User: The target is the iron-sulfur cluster assembly accessory protein from Myxococcia.

Target sequence: MPSITITGRAAKVMREQLQRRGTPQAKIRFGIRGGGCTGYSYLFEFEDKEPRDSDFVVVKDGVTVIVDPKSMRVVDGTEIDFETGIRGHGFRFNNPNVQDSCGCGESITF

Starting antibody Fv, numbered sequentially along each chain: VH: EVQLVQSGAEVKKPGASVKVSCKASGYTFTDYFIYWVRQAPGQGLEWIGEIFPRAGDTNFNEKFKSRATLTVDTSTSTAYLELSSLRSEDTAVYYCARLTREAYWGQGTLVTVSS VL: DIQMTQSPSSLSASVGDRVTITCKASQNISFLLAWFQQKPGKAPKGLIRSASTLLSGVPSRFSGSGSGTDFTLTISSLQPEDFATYYCQQSFSDPLTFGQGTKVEIK

All structures here are predicted, and every verdict on binding is computed from them rather than measured.

The first candidate is light-chain p.Leu96Phe, in CDR-L3, where leucine only grazes the target's Arg73. What happens?

Advisor: It ranks higher and becomes the current lead. Phe96 rests against Arg73, probably because a broad aromatic face suits arginine's flat, charged tip. The gain comes despite heavy-chain Arg54 losing its hydrogen bond to the target's Ser54 backbone.

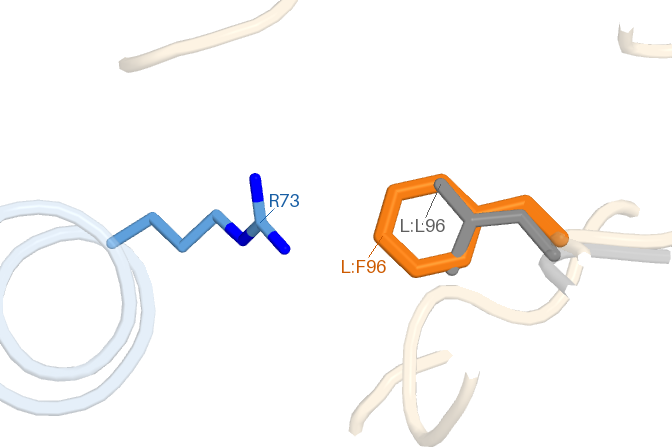
Light-chain p.Leu96Phe beside the target's Arg73, with the old side chain gray, the new one orange and target residues blue. These views use one predicted model apiece and draw its polar contacts as dashes; a bond that most other predictions lack is treated as absent in the text.

User: What about heavy-chain p.Thr100Met? This CDR-H3 threonine hardly reaches the target's Pro2 and Asp76.

Advisor: The substitution is predicted to boost binding and is carried forward. Methionine lies against the target's Pro2, Met72, Arg73 and Asp76, suggesting that its longer, flexible side chain fills space threonine leaves empty. Heavy-chain Tyr35 loses its hydrogen bond to Arg73.

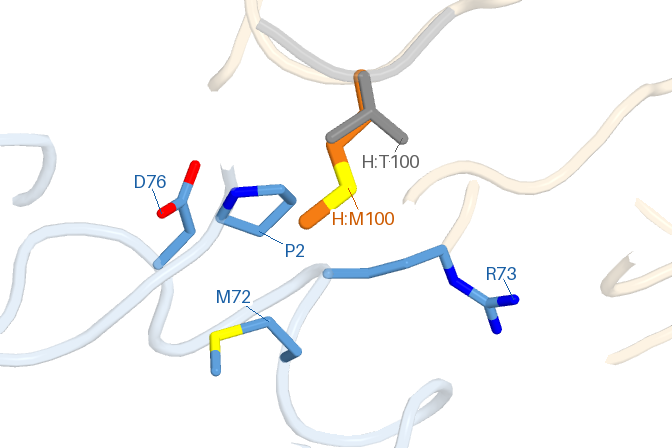
Heavy-chain p.Thr100Met with the target's Pro2, Met72, Arg73 and Asp76.

User: In CDR-H1, Asp31 brushes the target's Met1, Pro2 and Phe56, while Tyr32 sits against Pro2. How do heavy-chain p.Asp31Thr and p.Tyr32Phe fare together?

Advisor: They rank about level with the current lead, which stays. Thr31 meets Met1 and Phe56, and Phe32 covers Met1 and Pro2. The extra contact may count for little because the target's N-terminus is likely to be mobile.

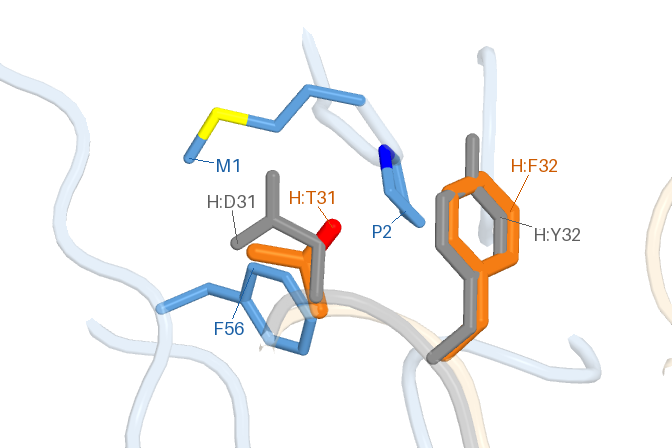
Heavy-chain p.Asp31Thr and p.Tyr32Phe with the target's Met1, Pro2 and Phe56.

User: Light-chain Ser52, in CDR-L2, hydrogen-bonds to the target's Gln99. What does p.Ser52Asp do?

Advisor: Predicted binding is essentially unchanged, so serine stays. Aspartate keeps the bond and leans on Gln99 too. Either small polar residue seems adequate for this neutral partner.

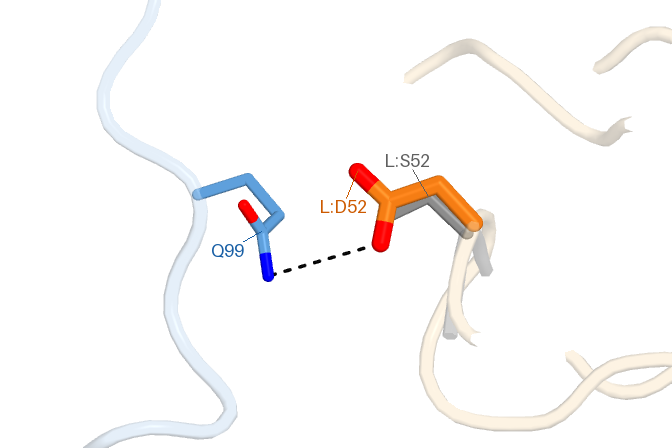
Light-chain p.Ser52Asp beside the target's Gln99.

User: Consider heavy-chain p.Phe33Tyr with p.Phe52Tyr. Phe33, in CDR-H1, contacts the target's Pro69, Lys70 and Arg73, and Phe52, in CDR-H2, contacts its Ser54, Phe56 and Pro69.

Advisor: This candidate ranks far lower and is dropped. The complex cannot be modelled reliably, so its contacts are unknown. An added hydroxyl might crowd the shared surface around Pro69 or be buried without a partner, but neither substitution can be singled out.

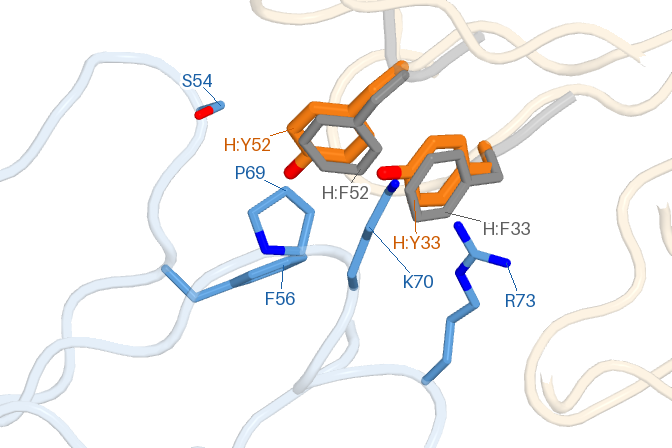
Heavy-chain p.Phe33Tyr and p.Phe52Tyr with the target's Ser54, Phe56, Pro69, Lys70 and Arg73.

User: And heavy-chain p.Ala55Leu with light-chain p.Phe92Tyr? Ala55, in CDR-H2, touches the target's Ser54, and Phe92, in CDR-L3, lies on its Gly39.

Advisor: The pair is predicted to diminish binding and is not kept. Leu55 adds contact with the target's Asp53, while Tyr92 hydrogen-bonds to the Gly39 backbone and engages Tyr40. However, light-chain Asp94 loses its salt bridge to the target's Lys70. That loss, or a greasy leucine beside polar residues, may outweigh the gains.

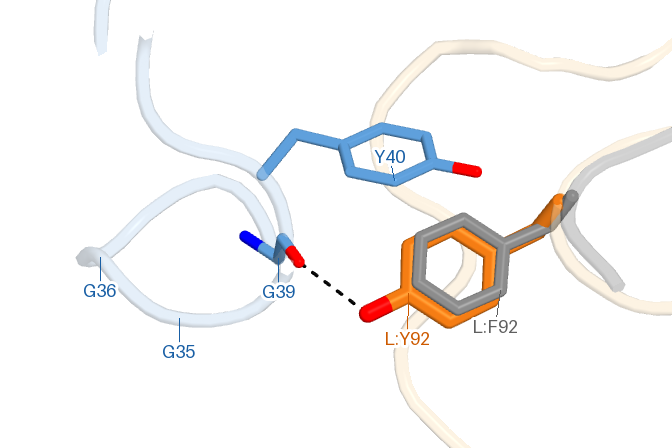
Light-chain p.Phe92Tyr with the target's Gly35, Gly36, Gly39 and Tyr40.

User: Light-chain Arg49, a framework residue, hydrogen-bonds to the target's Asn97. How does p.Arg49Pro compare?

Advisor: It ranks lower, so arginine stays. Proline makes no lasting target contact, and heavy-chain Arg101 loses its bond to the target's Met1 backbone, although heavy-chain Tyr35 regains Arg73. Proline cannot donate a hydrogen bond and may also distort the approach to CDR-L2.

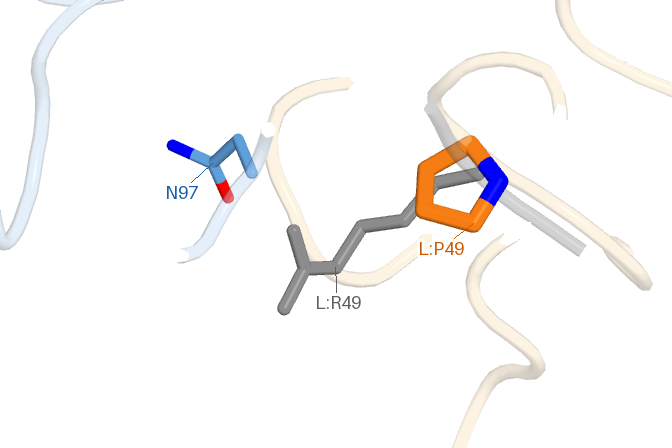
Light-chain p.Arg49Pro near the target's Asn97.

User: What if heavy-chain Met100, nestled among the target's Pro2, Met72, Arg73 and Asp76, undergoes p.Met100Tyr?

Advisor: The ranking hardly moves, and methionine is retained. Tyrosine contacts Pro2, Arg73 and Asp76, and hydrogen-bonds to Asp76 and the Met72 backbone. Filling this space with a large neutral side chain seems to matter more than adding polar bonds, which must repay the cost of shedding water.

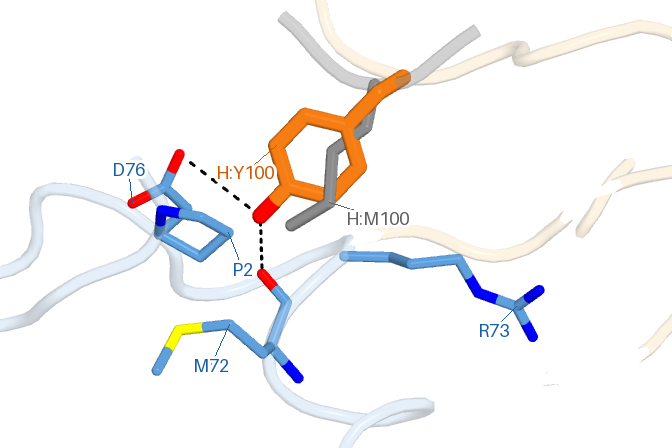
Heavy-chain p.Met100Tyr with the target's Pro2, Met72, Arg73 and Asp76.

User: Take heavy-chain p.Tyr32His with p.Arg101Tyr. Tyr32 rests on the target's Pro2, while Arg101, in CDR-H3, forms a salt bridge with its Asp76 and a hydrogen bond to its Met1 backbone.

Advisor: Predicted binding falls sharply, and the pair is discarded. His32 still meets Pro2, but Tyr101 merely lies against Asp76, and heavy-chain Met100 loses touch with Met72 and Asp76. The missing charge pair is a plausible cause, though the histidine may contribute.

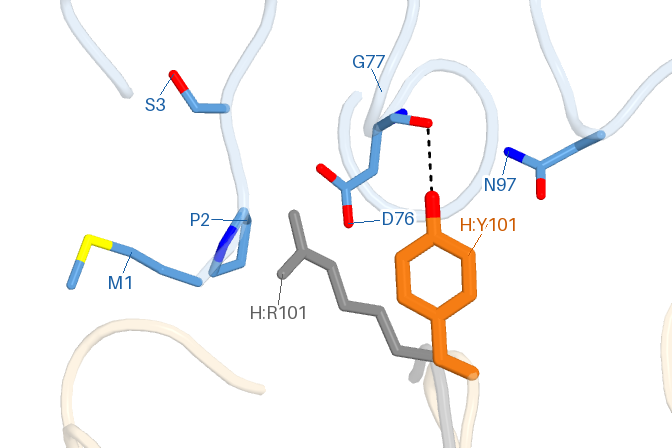
Heavy-chain p.Arg101Tyr with the target's Met1, Pro2, Ser3, Asp76, Gly77 and Asn97.

User: How about heavy-chain p.Phe33Leu, replacing the ring that spans the target's Pro69, Lys70 and Arg73?

Advisor: The current lead stays, as this candidate ranks much lower. Leucine only skims Pro69, and heavy-chain Met100 slips away from the target's Asp76. Hydrophobicity alone appears insufficient, with the ring's breadth probably needed to cover this helix.

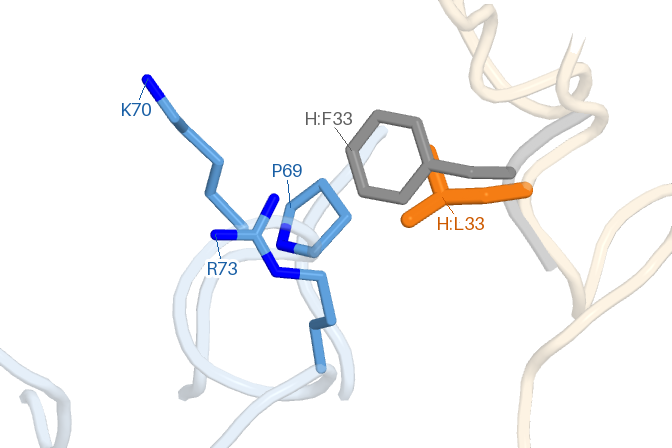
Heavy-chain p.Phe33Leu with the target's Pro69, Lys70 and Arg73.

User: Light-chain Asn28, in CDR-L1, has only faint contact with the target's Cys37, Thr38 and Gly39 in the current lead. What comes of p.Asn28Ile?

Advisor: It makes no appreciable difference to the ranking and is left out. Isoleucine just grazes Thr38 and Gly39. This glycine-rich loop probably offers little for a branched hydrophobic side chain to grip.

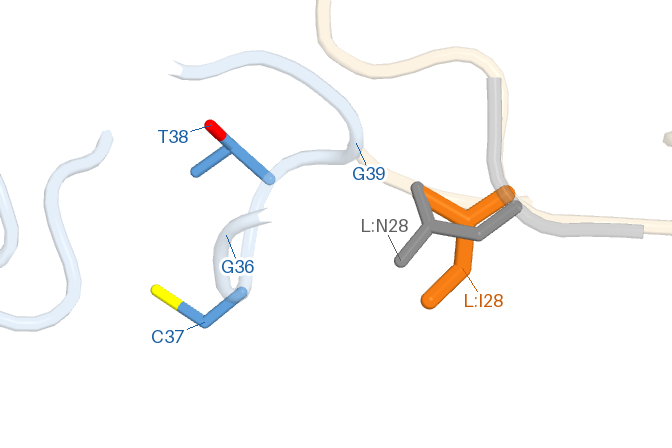
Light-chain p.Asn28Ile with the target's Gly36, Cys37, Thr38 and Gly39.

User: And heavy-chain p.Met100Arg, where methionine contacts the target's Pro2, Met72, Arg73 and Asp76?

Advisor: This is predicted to diminish binding greatly, so methionine remains. Arginine forms a salt bridge with Asp76 and still touches Met72 and Arg73, but loses Pro2. Since methionine and tyrosine both suit the site, the likely problem is a positive charge confined near the target's Arg73 and heavy-chain Arg101.

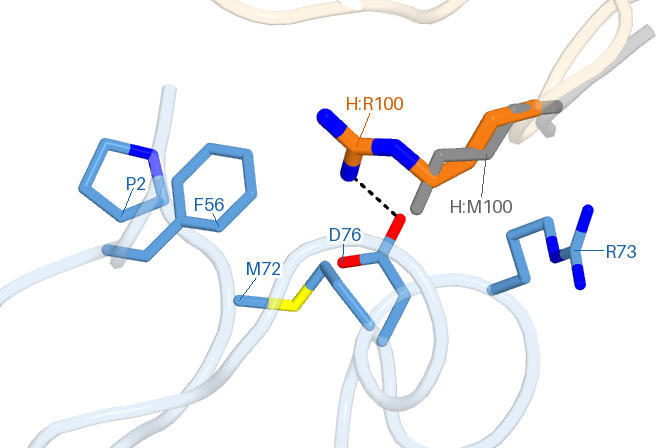
Heavy-chain p.Met100Arg with the target's Pro2, Phe56, Met72, Arg73 and Asp76.

User: What does heavy-chain p.Tyr32Phe do alone, given that tyrosine lies against the target's Pro2?

Advisor: The two rank much the same, and tyrosine stays. Phenylalanine preserves the Pro2 contact, and heavy-chain Tyr35 recovers its bond to the target's Arg73. The hydroxyl at position 32 appears dispensable.

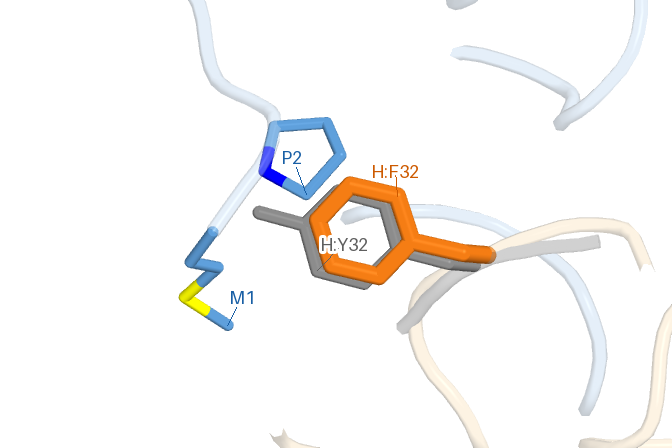
Heavy-chain p.Tyr32Phe with the target's Met1 and Pro2.

User: Another candidate combines heavy-chain p.Asp31Asn and light-chain p.Thr53Ile. Asp31 skims the target's Met1, Pro2 and Phe56, while Thr53, in CDR-L2, has no consistent target contact.

Advisor: It ranks higher, and both substitutions enter the current lead. Asn31 remains just as loosely engaged, whereas Ile53 settles against the target's Asn97 and Gln99. That added surface could explain the gain, but so could removing the charge at position 31, and neither substitution is assessed alone.

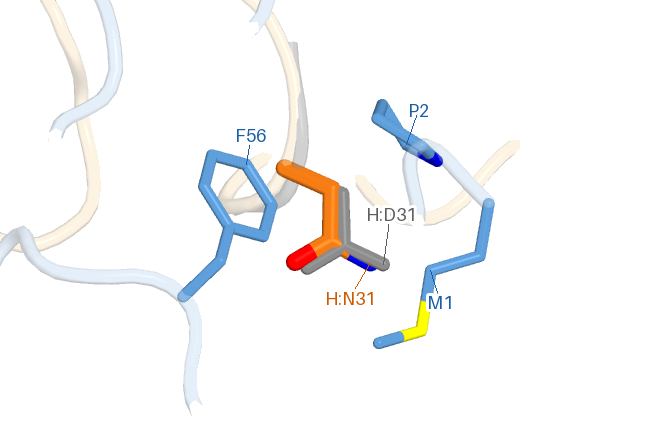
Heavy-chain p.Asp31Asn with the target's Met1, Pro2 and Phe56.

User: What follows from heavy-chain p.Phe33Gln, at the position facing the target's Pro69, Lys70 and Arg73?

Advisor: A steep drop in predicted binding rules it out. Glutamine makes only glancing contact with Pro69 and Arg73, and light-chain Phe31 loses the target's Tyr40. Small gains elsewhere do not compensate. Like leucine, glutamine seems unable to replace the broad, flat ring.

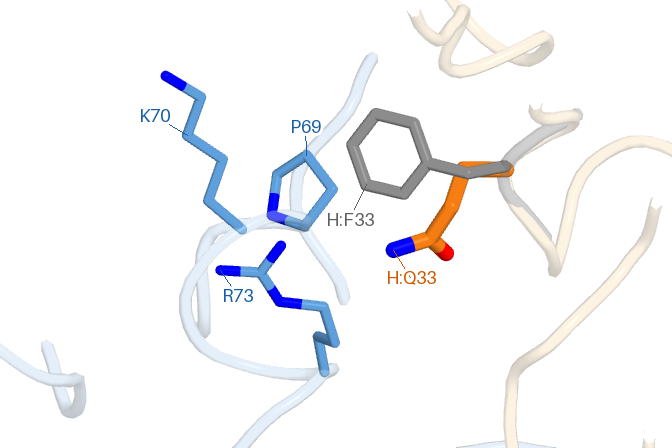
Heavy-chain p.Phe33Gln with the target's Pro69, Lys70 and Arg73.

User: Heavy-chain Ile34, in CDR-H1, makes no stable contact with the target. What about p.Ile34Met?

Advisor: The candidate ranks on a par with the current lead, and isoleucine stays. Methionine does not engage the target either, probably pointing into the antibody's core. Light-chain Asp94 loses its salt bridge to the target's Lys70 without evident cost, so that loss alone may not explain the earlier drop with heavy-chain p.Ala55Leu and light-chain p.Phe92Tyr.

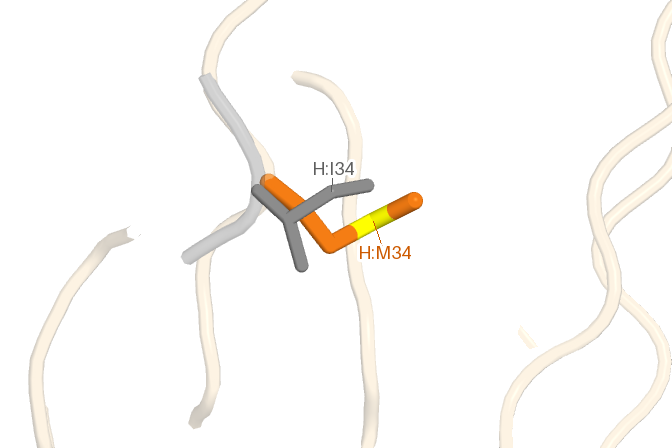
Heavy-chain p.Ile34Met, with no target residue close enough to be drawn.

User: Which design is best overall?

Advisor: The one carrying heavy-chain p.Asp31Asn and p.Thr100Met with light-chain p.Thr53Ile and p.Leu96Phe. It ranks far higher than the start, and its interface is predicted with confidence.

Final sequence: VH: EVQLVQSGAEVKKPGASVKVSCKASGYTFTNYFIYWVRQAPGQGLEWIGEIFPRAGDTNFNEKFKSRATLTVDTSTSTAYLELSSLRSEDTAVYYCARLMREAYWGQGTLVTVSS VL: DIQMTQSPSSLSASVGDRVTITCKASQNISFLLAWFQQKPGKAPKGLIRSASILLSGVPSRFSGSGSGTDFTLTISSLQPEDFATYYCQQSFSDPFTFGQGTKVEIK

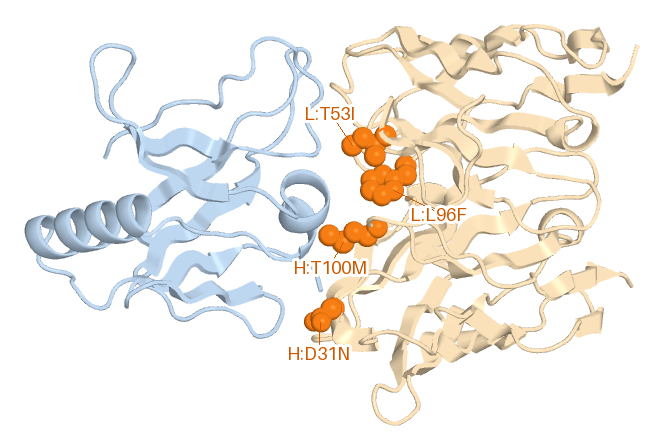
The whole final complex, with the target pale blue, the binder pale orange and side chains differing from the start as orange spheres.

User: What does this target want from a binder?

Advisor: The predictions favor close coverage of the target's helix around Pro69, Lys70 and Arg73. That means phenylalanine at heavy-chain 33 and light-chain 96, and a large neutral residue, methionine or tyrosine, at heavy-chain 100. In the best model, heavy-chain Tyr35 and Glu50 supply polar partners for Arg73, Phe52 covers the target's Phe56 and Pro69, and Arg101 pairs with its Asp76.

Toward the edge, the predictions favor keeping light-chain Arg49 for the target's Asn97, and adopting light-chain Ile53 together with heavy-chain Asn31. They tolerate either aromatic, tyrosine or phenylalanine, at heavy-chain 32, and the alternatives tried at light-chain 28 and 52.

They argue against removing the ring at heavy-chain 33, placing arginine at heavy-chain 100 or putting proline at light-chain 49. Tyrosines at both heavy-chain 33 and 52, heavy-chain His32 with Tyr101, and heavy-chain Leu55 with light-chain Tyr92 are disfavored as pairs. Here, a side chain that fits the space and its surrounding charges appears to matter more than an extra hydrogen bond or salt bridge.